Nanobody variants against a hemerythrin domain protein

The target is a hemerythrin HHE cation binding domain protein from Rhodocyclales: MKRHPHLVRLSREHHAALRLGRHLLAGGAAAELRAEHVALVTHFAEEERELAPLLETGGHGALAARLRAEHAHLRSLFATAADGVREAAAGQALIDHVRFEERELFPAIETLFEEVLP

The starting binder is a nanobody: QVQLQESGGGLVQPGGSLRLSCAASGFTLSEYFMSWVRQAPGEGREWVSDIFPYSDDAFYADSVKGRFTIARDNVKNTLYLLMDSLKSDDTAVYYCARDDETSDPLDVNDYEHWGQGTQVTVSS

The predicted pose of the binder on its target:
């Protein structure tokens, strides 16, 4: 599926997140997680700033709430995984979250873009 | 032109060893994450290992950890997979792939540049 131009960069950032996720599942990725931490929280903040309001005003409040809840859960998991604790749980949650965004969240956003763009 | 060419597969008994090679041309191997991915008959693709750009840092799937080693020779521009203690479950076509971060994020094993693959068969 071709991604809407406004989502392409976020979707490319998801590729690196999935790679990190599989490294966390394998274990020994705490240093990689620490190196990626700023990029991950910046990514989460951008989605909450730019996408959540669109979902809320577009009738998708449940998706926006899930986005915020999963980001909060991931921040909590990353705090312990950054010290090498429960890396597998953090990796699985990260992978599941990226899949949620790509399979459910982004298509809803793209439908909203189609409704306002010619 | 980016090209990847795997070799070194073959028939081996359980407990045996093989070294796979992946010769790269058209790009500098050490500048990219590089991966080994395998596909058993009738199965989807399974990630095996990643190696970091510019370093020897590597990750392995649980199914191969402790038995397989990914390595890179920057002079020959060649990626290796050293496989020890082979099991029947390791029977697959093995591919090397360059991670361009432009592939489909819904398919963690979807890479833009793949080799042709090399068959590894582990049987008694």

The site is largely helical. It runs through target H15, L18, R19, R22 and H23 to the loop at G27 to A29 and on to E32. The binder's CDR3 loop covers the H15 end, while CDR2 and nearby framework residues cover the H23 end. Numbering is sequential along each chain and follows no antibody scheme. All structures and changes in binding here are computed, not measured.

The starting binder is the current lead, and the first variant puts P105K and Y111D into its CDR3. P105 rests on target H14 and E102, and Y111 hydrogen-bonds to target R22. The pair is a large predicted loss for binding. No reliable complex emerges, and either the missing proline ring or the missing hydrogen bond could be responsible.

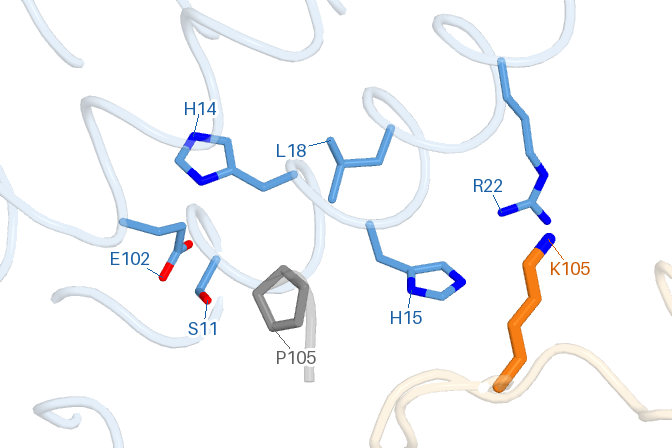
P105K overlaid on the earlier pose near target H14 and E102, with the old side chain gray, the new one orange and target residues blue. The close-ups each come from a single predicted structure, whose polar contacts are dashed; only those that persist from model to model count as bonds in the text.

E101N and T102E also lie in CDR3. E101 packs against target H15 and forms a salt bridge with R19, while T102 grazes target R12. When you put both into the binder, predicted affinity falls sharply. The variant cannot be placed with confidence, perhaps because neutral asparagine cannot keep the salt bridge.

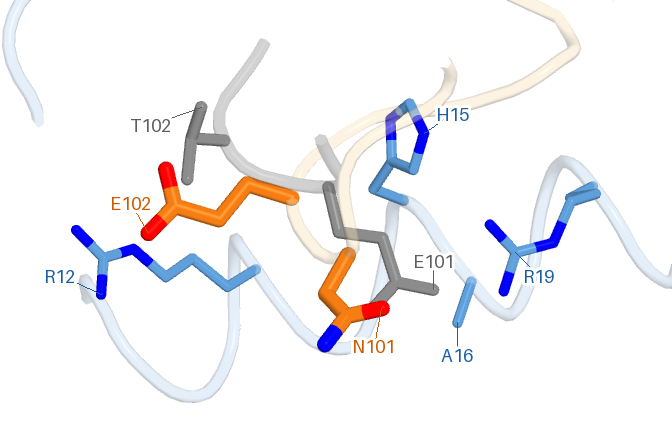
E101N and T102E overlaid on the earlier pose near target R12, H15 and R19.

D99S and E101G replace acids that each contact target H15 and pair with R19. Compared with the current lead, they are predicted to reduce affinity greatly. The binding position becomes uncertain, plausibly because the positive charge of target R19 loses its partners.

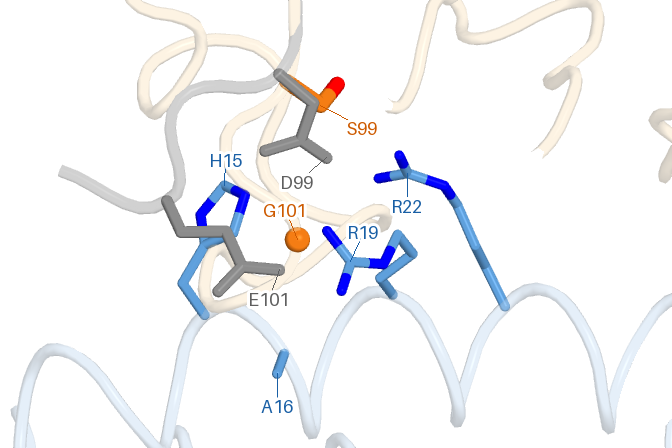
D99S and E101G overlaid on the earlier pose near target H15 and R19.

F52D and F59I change CDR2. Both phenylalanines lie against target H23, with F52 also reaching target E32 and F59 covering target G28 and A29. One would expect this variant to bind far more weakly. It has no dependable pose. An aspartate beside target E32 may be repelled, though the two mutations cannot be judged separately.

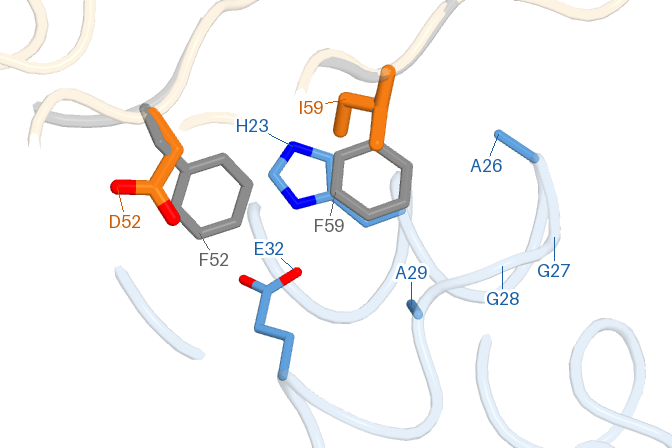
F52D and F59I overlaid on the earlier pose near target H23, G28 and E32.

F59H alone swaps the ring over target H23, G28 and A29 for a smaller, polar one. It is a large computed loss for binding, with no convincing complex. Histidine costs more to pull out of water, so this position may need a nonpolar side chain.

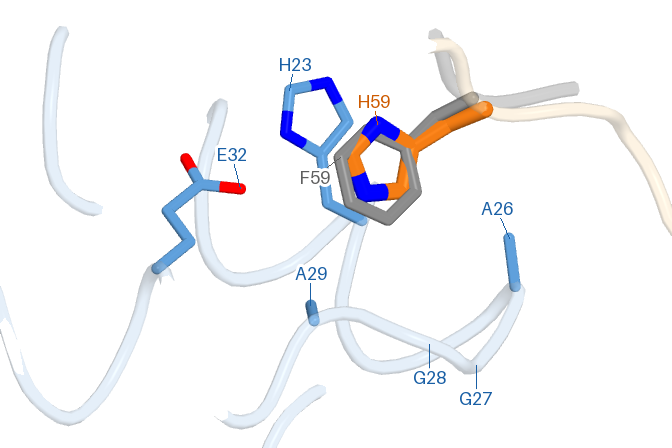
F59H near target H23, G28 and A29.

F59N changes the same residue, now together with L106R in CDR3, where leucine leans on target E102 and R103. With both in the binder, modelled affinity drops steeply. No clear pose results. Asparagine is again polar, and the new arginine may be repelled by target R103.

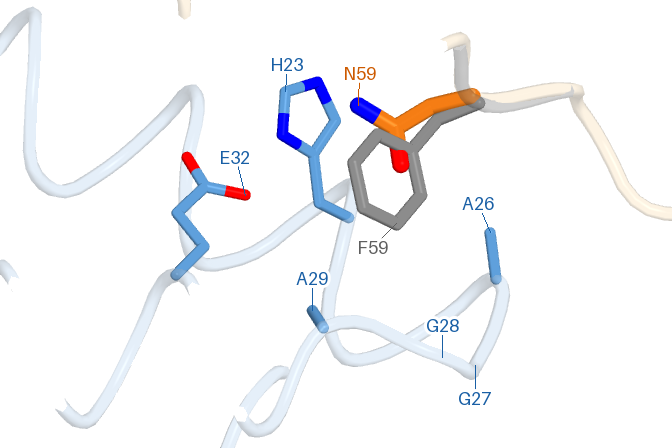
F59N overlaid on the earlier pose near target H23, G28 and A29.

S35T adds a methyl group to a CDR1 serine that only brushes target R22. It is predicted to enhance affinity. T35 makes no lasting contact with the target, so the contacts do not explain the gain. This variant becomes the current lead.

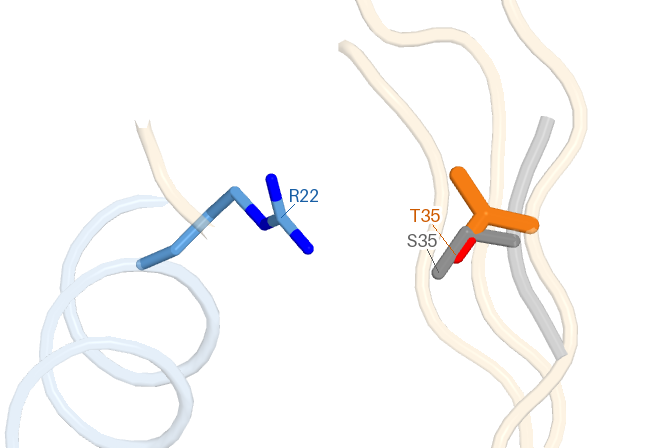
S35T near target R22.

E101Y replaces a glutamate that, in the current lead, just skims target H15. One would expect the variant to bind more weakly, and E101 stays. The tyrosine does pack against target H15, but that may not make up for removing a negative charge near R19.

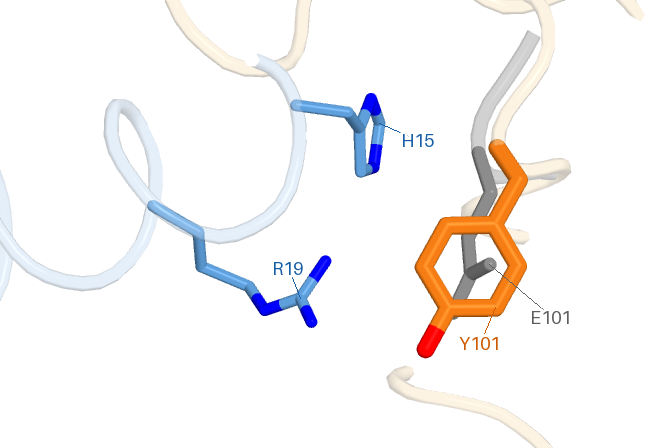
E101Y near target H15 and R19.

F59L puts an aliphatic side chain in place of the ring on target H23, G28 and A29. It is roughly binding-neutral in the prediction. Leucine holds on to target H23 and G28, and binder F33 and W47 gain contact with H23. Set beside F59H, this suggests that nonpolar character matters more than aromaticity. The current lead keeps F59.

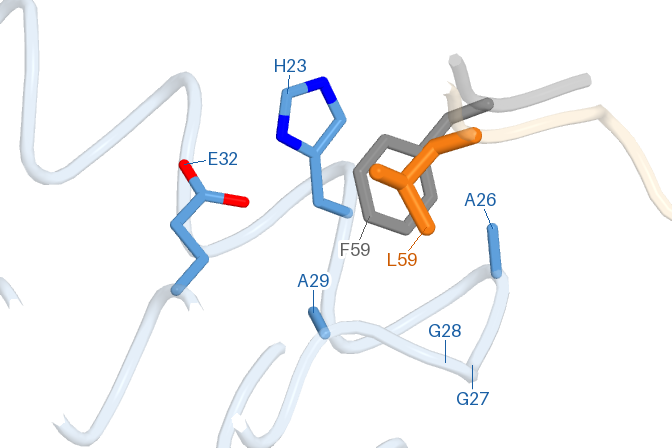
F59L near target H23, G28 and A29.

D104F replaces a CDR3 aspartate in light contact with target L18. When you put it into the binder, predicted affinity falls a long way. There is no trustworthy pose, and so light a contact does not explain the loss. The loop may need a small or charged residue here.

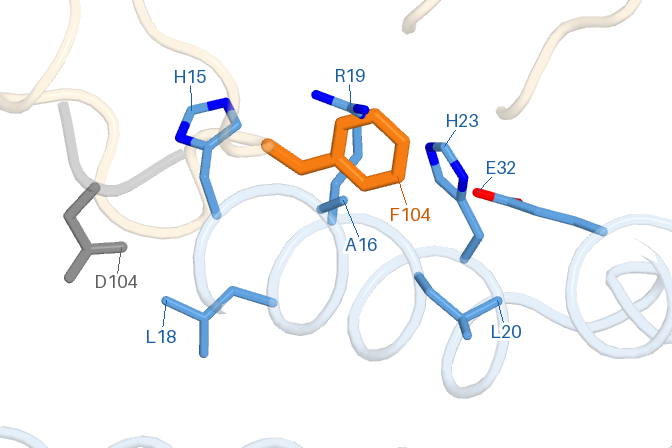
D104F overlaid on the earlier pose near target H15, L18 and R19.

D57Y and S103G come together. D57, in CDR2, has no stable target contact, and S103, in CDR3, makes a backbone hydrogen bond to target H15. The pair is predicted to enhance affinity, and both join S35T in the current lead. Y57 hydrogen-bonds to the backbone of target G28, and G103 keeps the bond to H15. Binder E101 regains its salt bridge with target R19, binder T102 adds a backbone hydrogen bond to target H15, and binder D104 settles onto target L18. Glycine may let CDR3 fit the helix more closely, but neither mutation can be credited alone.

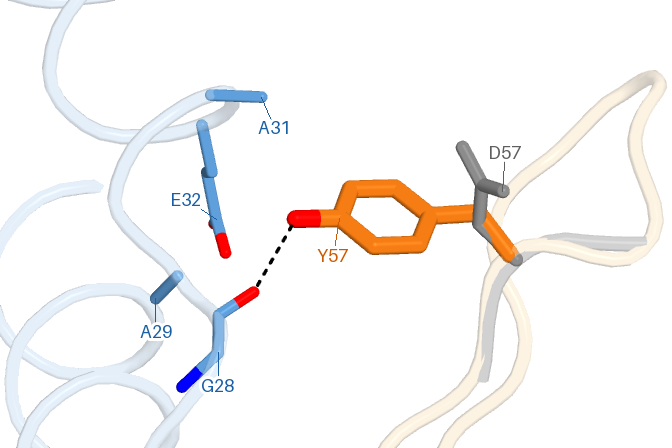
D57Y near target G28, A29 and E32.

D99S, this time alone, removes an aspartate that packs and hydrogen-bonds with target H15 and forms a salt bridge with R19. One would expect much weaker binding than with the current lead. Serine hydrogen-bonds to both residues, and binder D100 gains a backbone bond to target H15, but binder E101 loses its hold on H15 and R19. Neutral hydrogen bonds seem a poor substitute for charge pairing here.

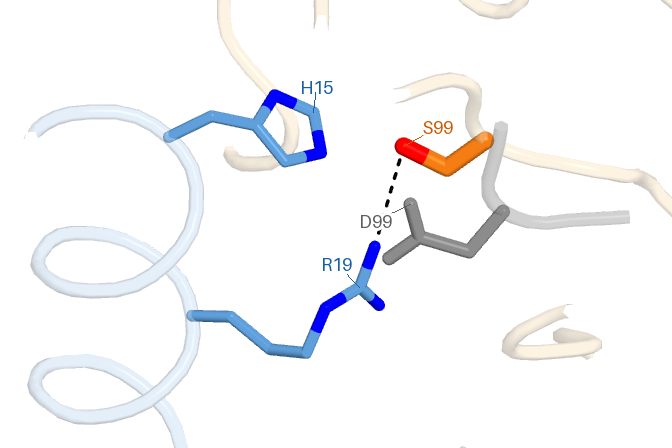
D99S near target H15 and R19.

D104M replaces an aspartate that now sits on target L18 and forms a salt bridge with target R99. It is a large predicted loss for binding, leaving no well-defined complex. Methionine could suit a leucine neighbor but cannot pair with arginine, so the acid is probably what matters.

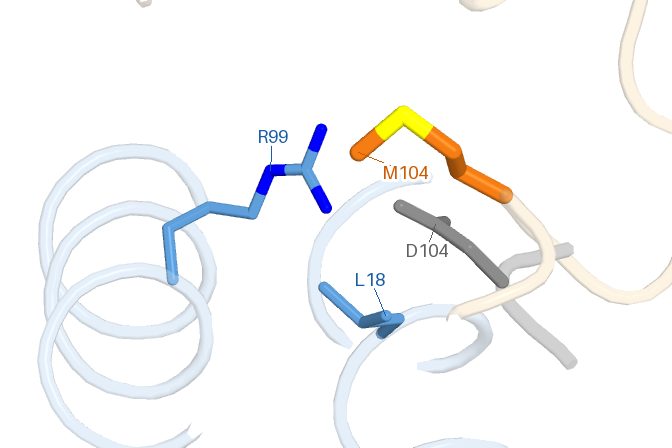
D104M near target L18 and R99.

D50K and F59Y alter CDR2. D50 forms a salt bridge with target R22 and both packs and hydrogen-bonds with H23, while F59 covers target H23, G28 and A29. When you introduce both, computed affinity falls sharply. The binder finds no reliable position. Lysine facing target R22 is a likely cause, although the tyrosine hydroxyl may contribute.

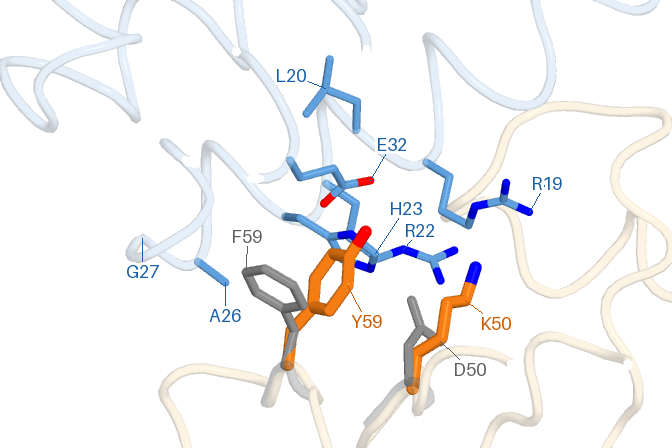
D50K and F59Y overlaid on the earlier pose near target R22 and H23.

F52Y and D104Q change, respectively, the ring on target H23 and E32 and the acid on target L18 and R99. Together they are predicted to reduce affinity greatly. The binder shifts, leaving Y52 just touching target E32 and Q104 brushing target M1, K2, R3 and S11. Binder F33 gains target H23 and binder D99 pairs with target R22, but binder P105 loses target L18, R19 and R22. This fits a need for aspartate at 104 without clearing F52Y.

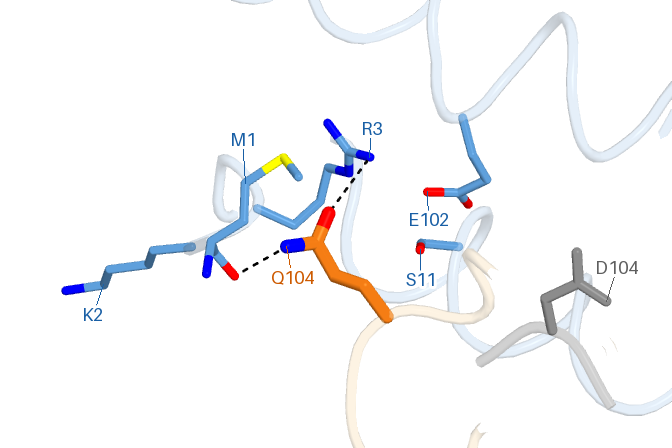
D104Q near target M1, K2, R3 and S11, with the earlier binder overlaid on the variant's pose.

F33W enlarges the CDR1 ring that lies against target R19. One would expect this variant to bind far more weakly. W33 meets target L18 in a shifted pose, binder F52 leaves target H23 and E32, and binder F59 leaves target G28. Tryptophan is probably too bulky for the original arrangement.

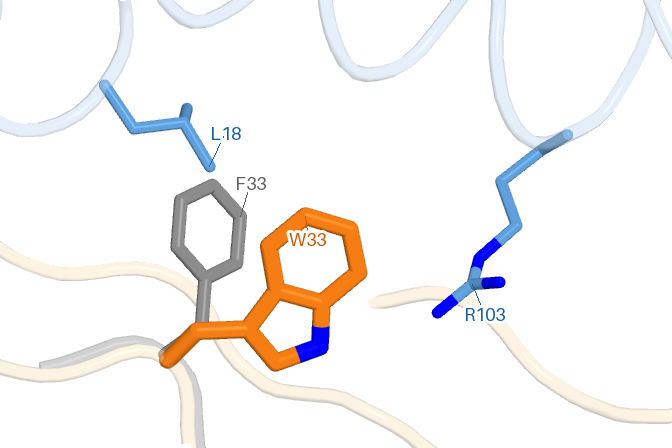
F33W near target L18 and R103, with the earlier binder overlaid on the variant's pose.

G103L and P105N lie in CDR3. G103 has its backbone bond to target H15, and P105 now lies across target H15, L18 and R19, with a backbone bond to R22. The pair is a large modelled loss for binding. The binder moves, so that L103 grazes target R12 and N105 hydrogen-bonds to target R3 and S11. Binder D99 gains a salt bridge with target R22, but binder T102 loses target H15 and binder D104 loses target L18 and R99. Glycine and proline have unusual backbone preferences, and replacing either may reshape the loop.

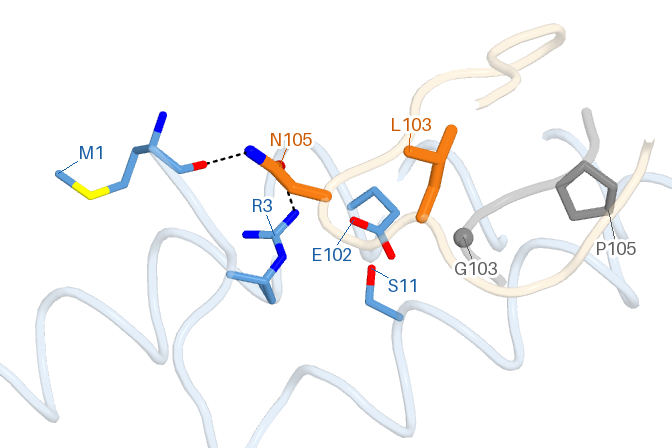
G103L and P105N near target R3 and S11, with the earlier binder overlaid on the variant's pose.

V108F enlarges a CDR3 valine that has no persistent target contact in the current lead. When you put it into the binder, predicted affinity rises, and the mutation is kept. F108 only brushes target R22. Aromatic rings can interact favorably with arginine, but this contact is too faint to explain the gain securely.

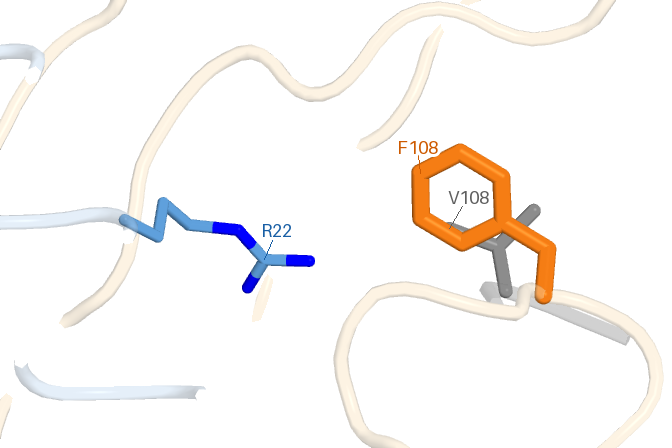
V108F near target R22.

The best design carries S35T, D57Y, S103G and V108F, has a confidently modelled interface, and is predicted to bind far better than the start: QVQLQESGGGLVQPGGSLRLSCAASGFTLSEYFMTWVRQAPGEGREWVSDIFPYSDYAFYADSVKGRFTIARDNVKNTLYLLMDSLKSDDTAVYYCARDDETGDPLDFNDYEHWGQGTQVTVSS

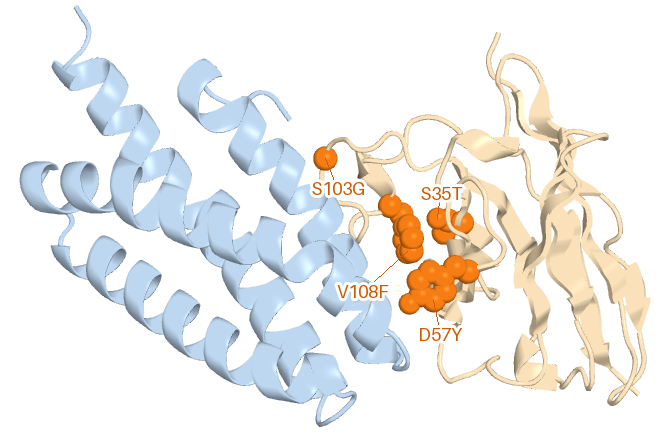
The whole final complex, with the target pale blue, the binder pale orange and side chains that differ from the start as orange spheres.

The predictions favor a binder that meets this target's arginines with acids: binder D50 at target R22, binder D99 and E101 at target R19, and binder D104 at target R99. They also favor nonpolar packing, with binder F33 on target R19, binder W47 on target R22 and A26, and binder F52 and F59 around target H23. Leucine serves about as well at 59. In CDR3, the favored loop has G103 and P105 and hydrogen-bonds through its backbone to target H15 and R22. Binder T35 and F108 help for reasons that remain unclear, and Y57 and G103 are supported only as a pair.

By the same predictions, avoid neutralizing or reversing those acids, placing a polar side chain at binder position 59, enlarging F33 to tryptophan, or replacing the glycine and proline of CDR3 together.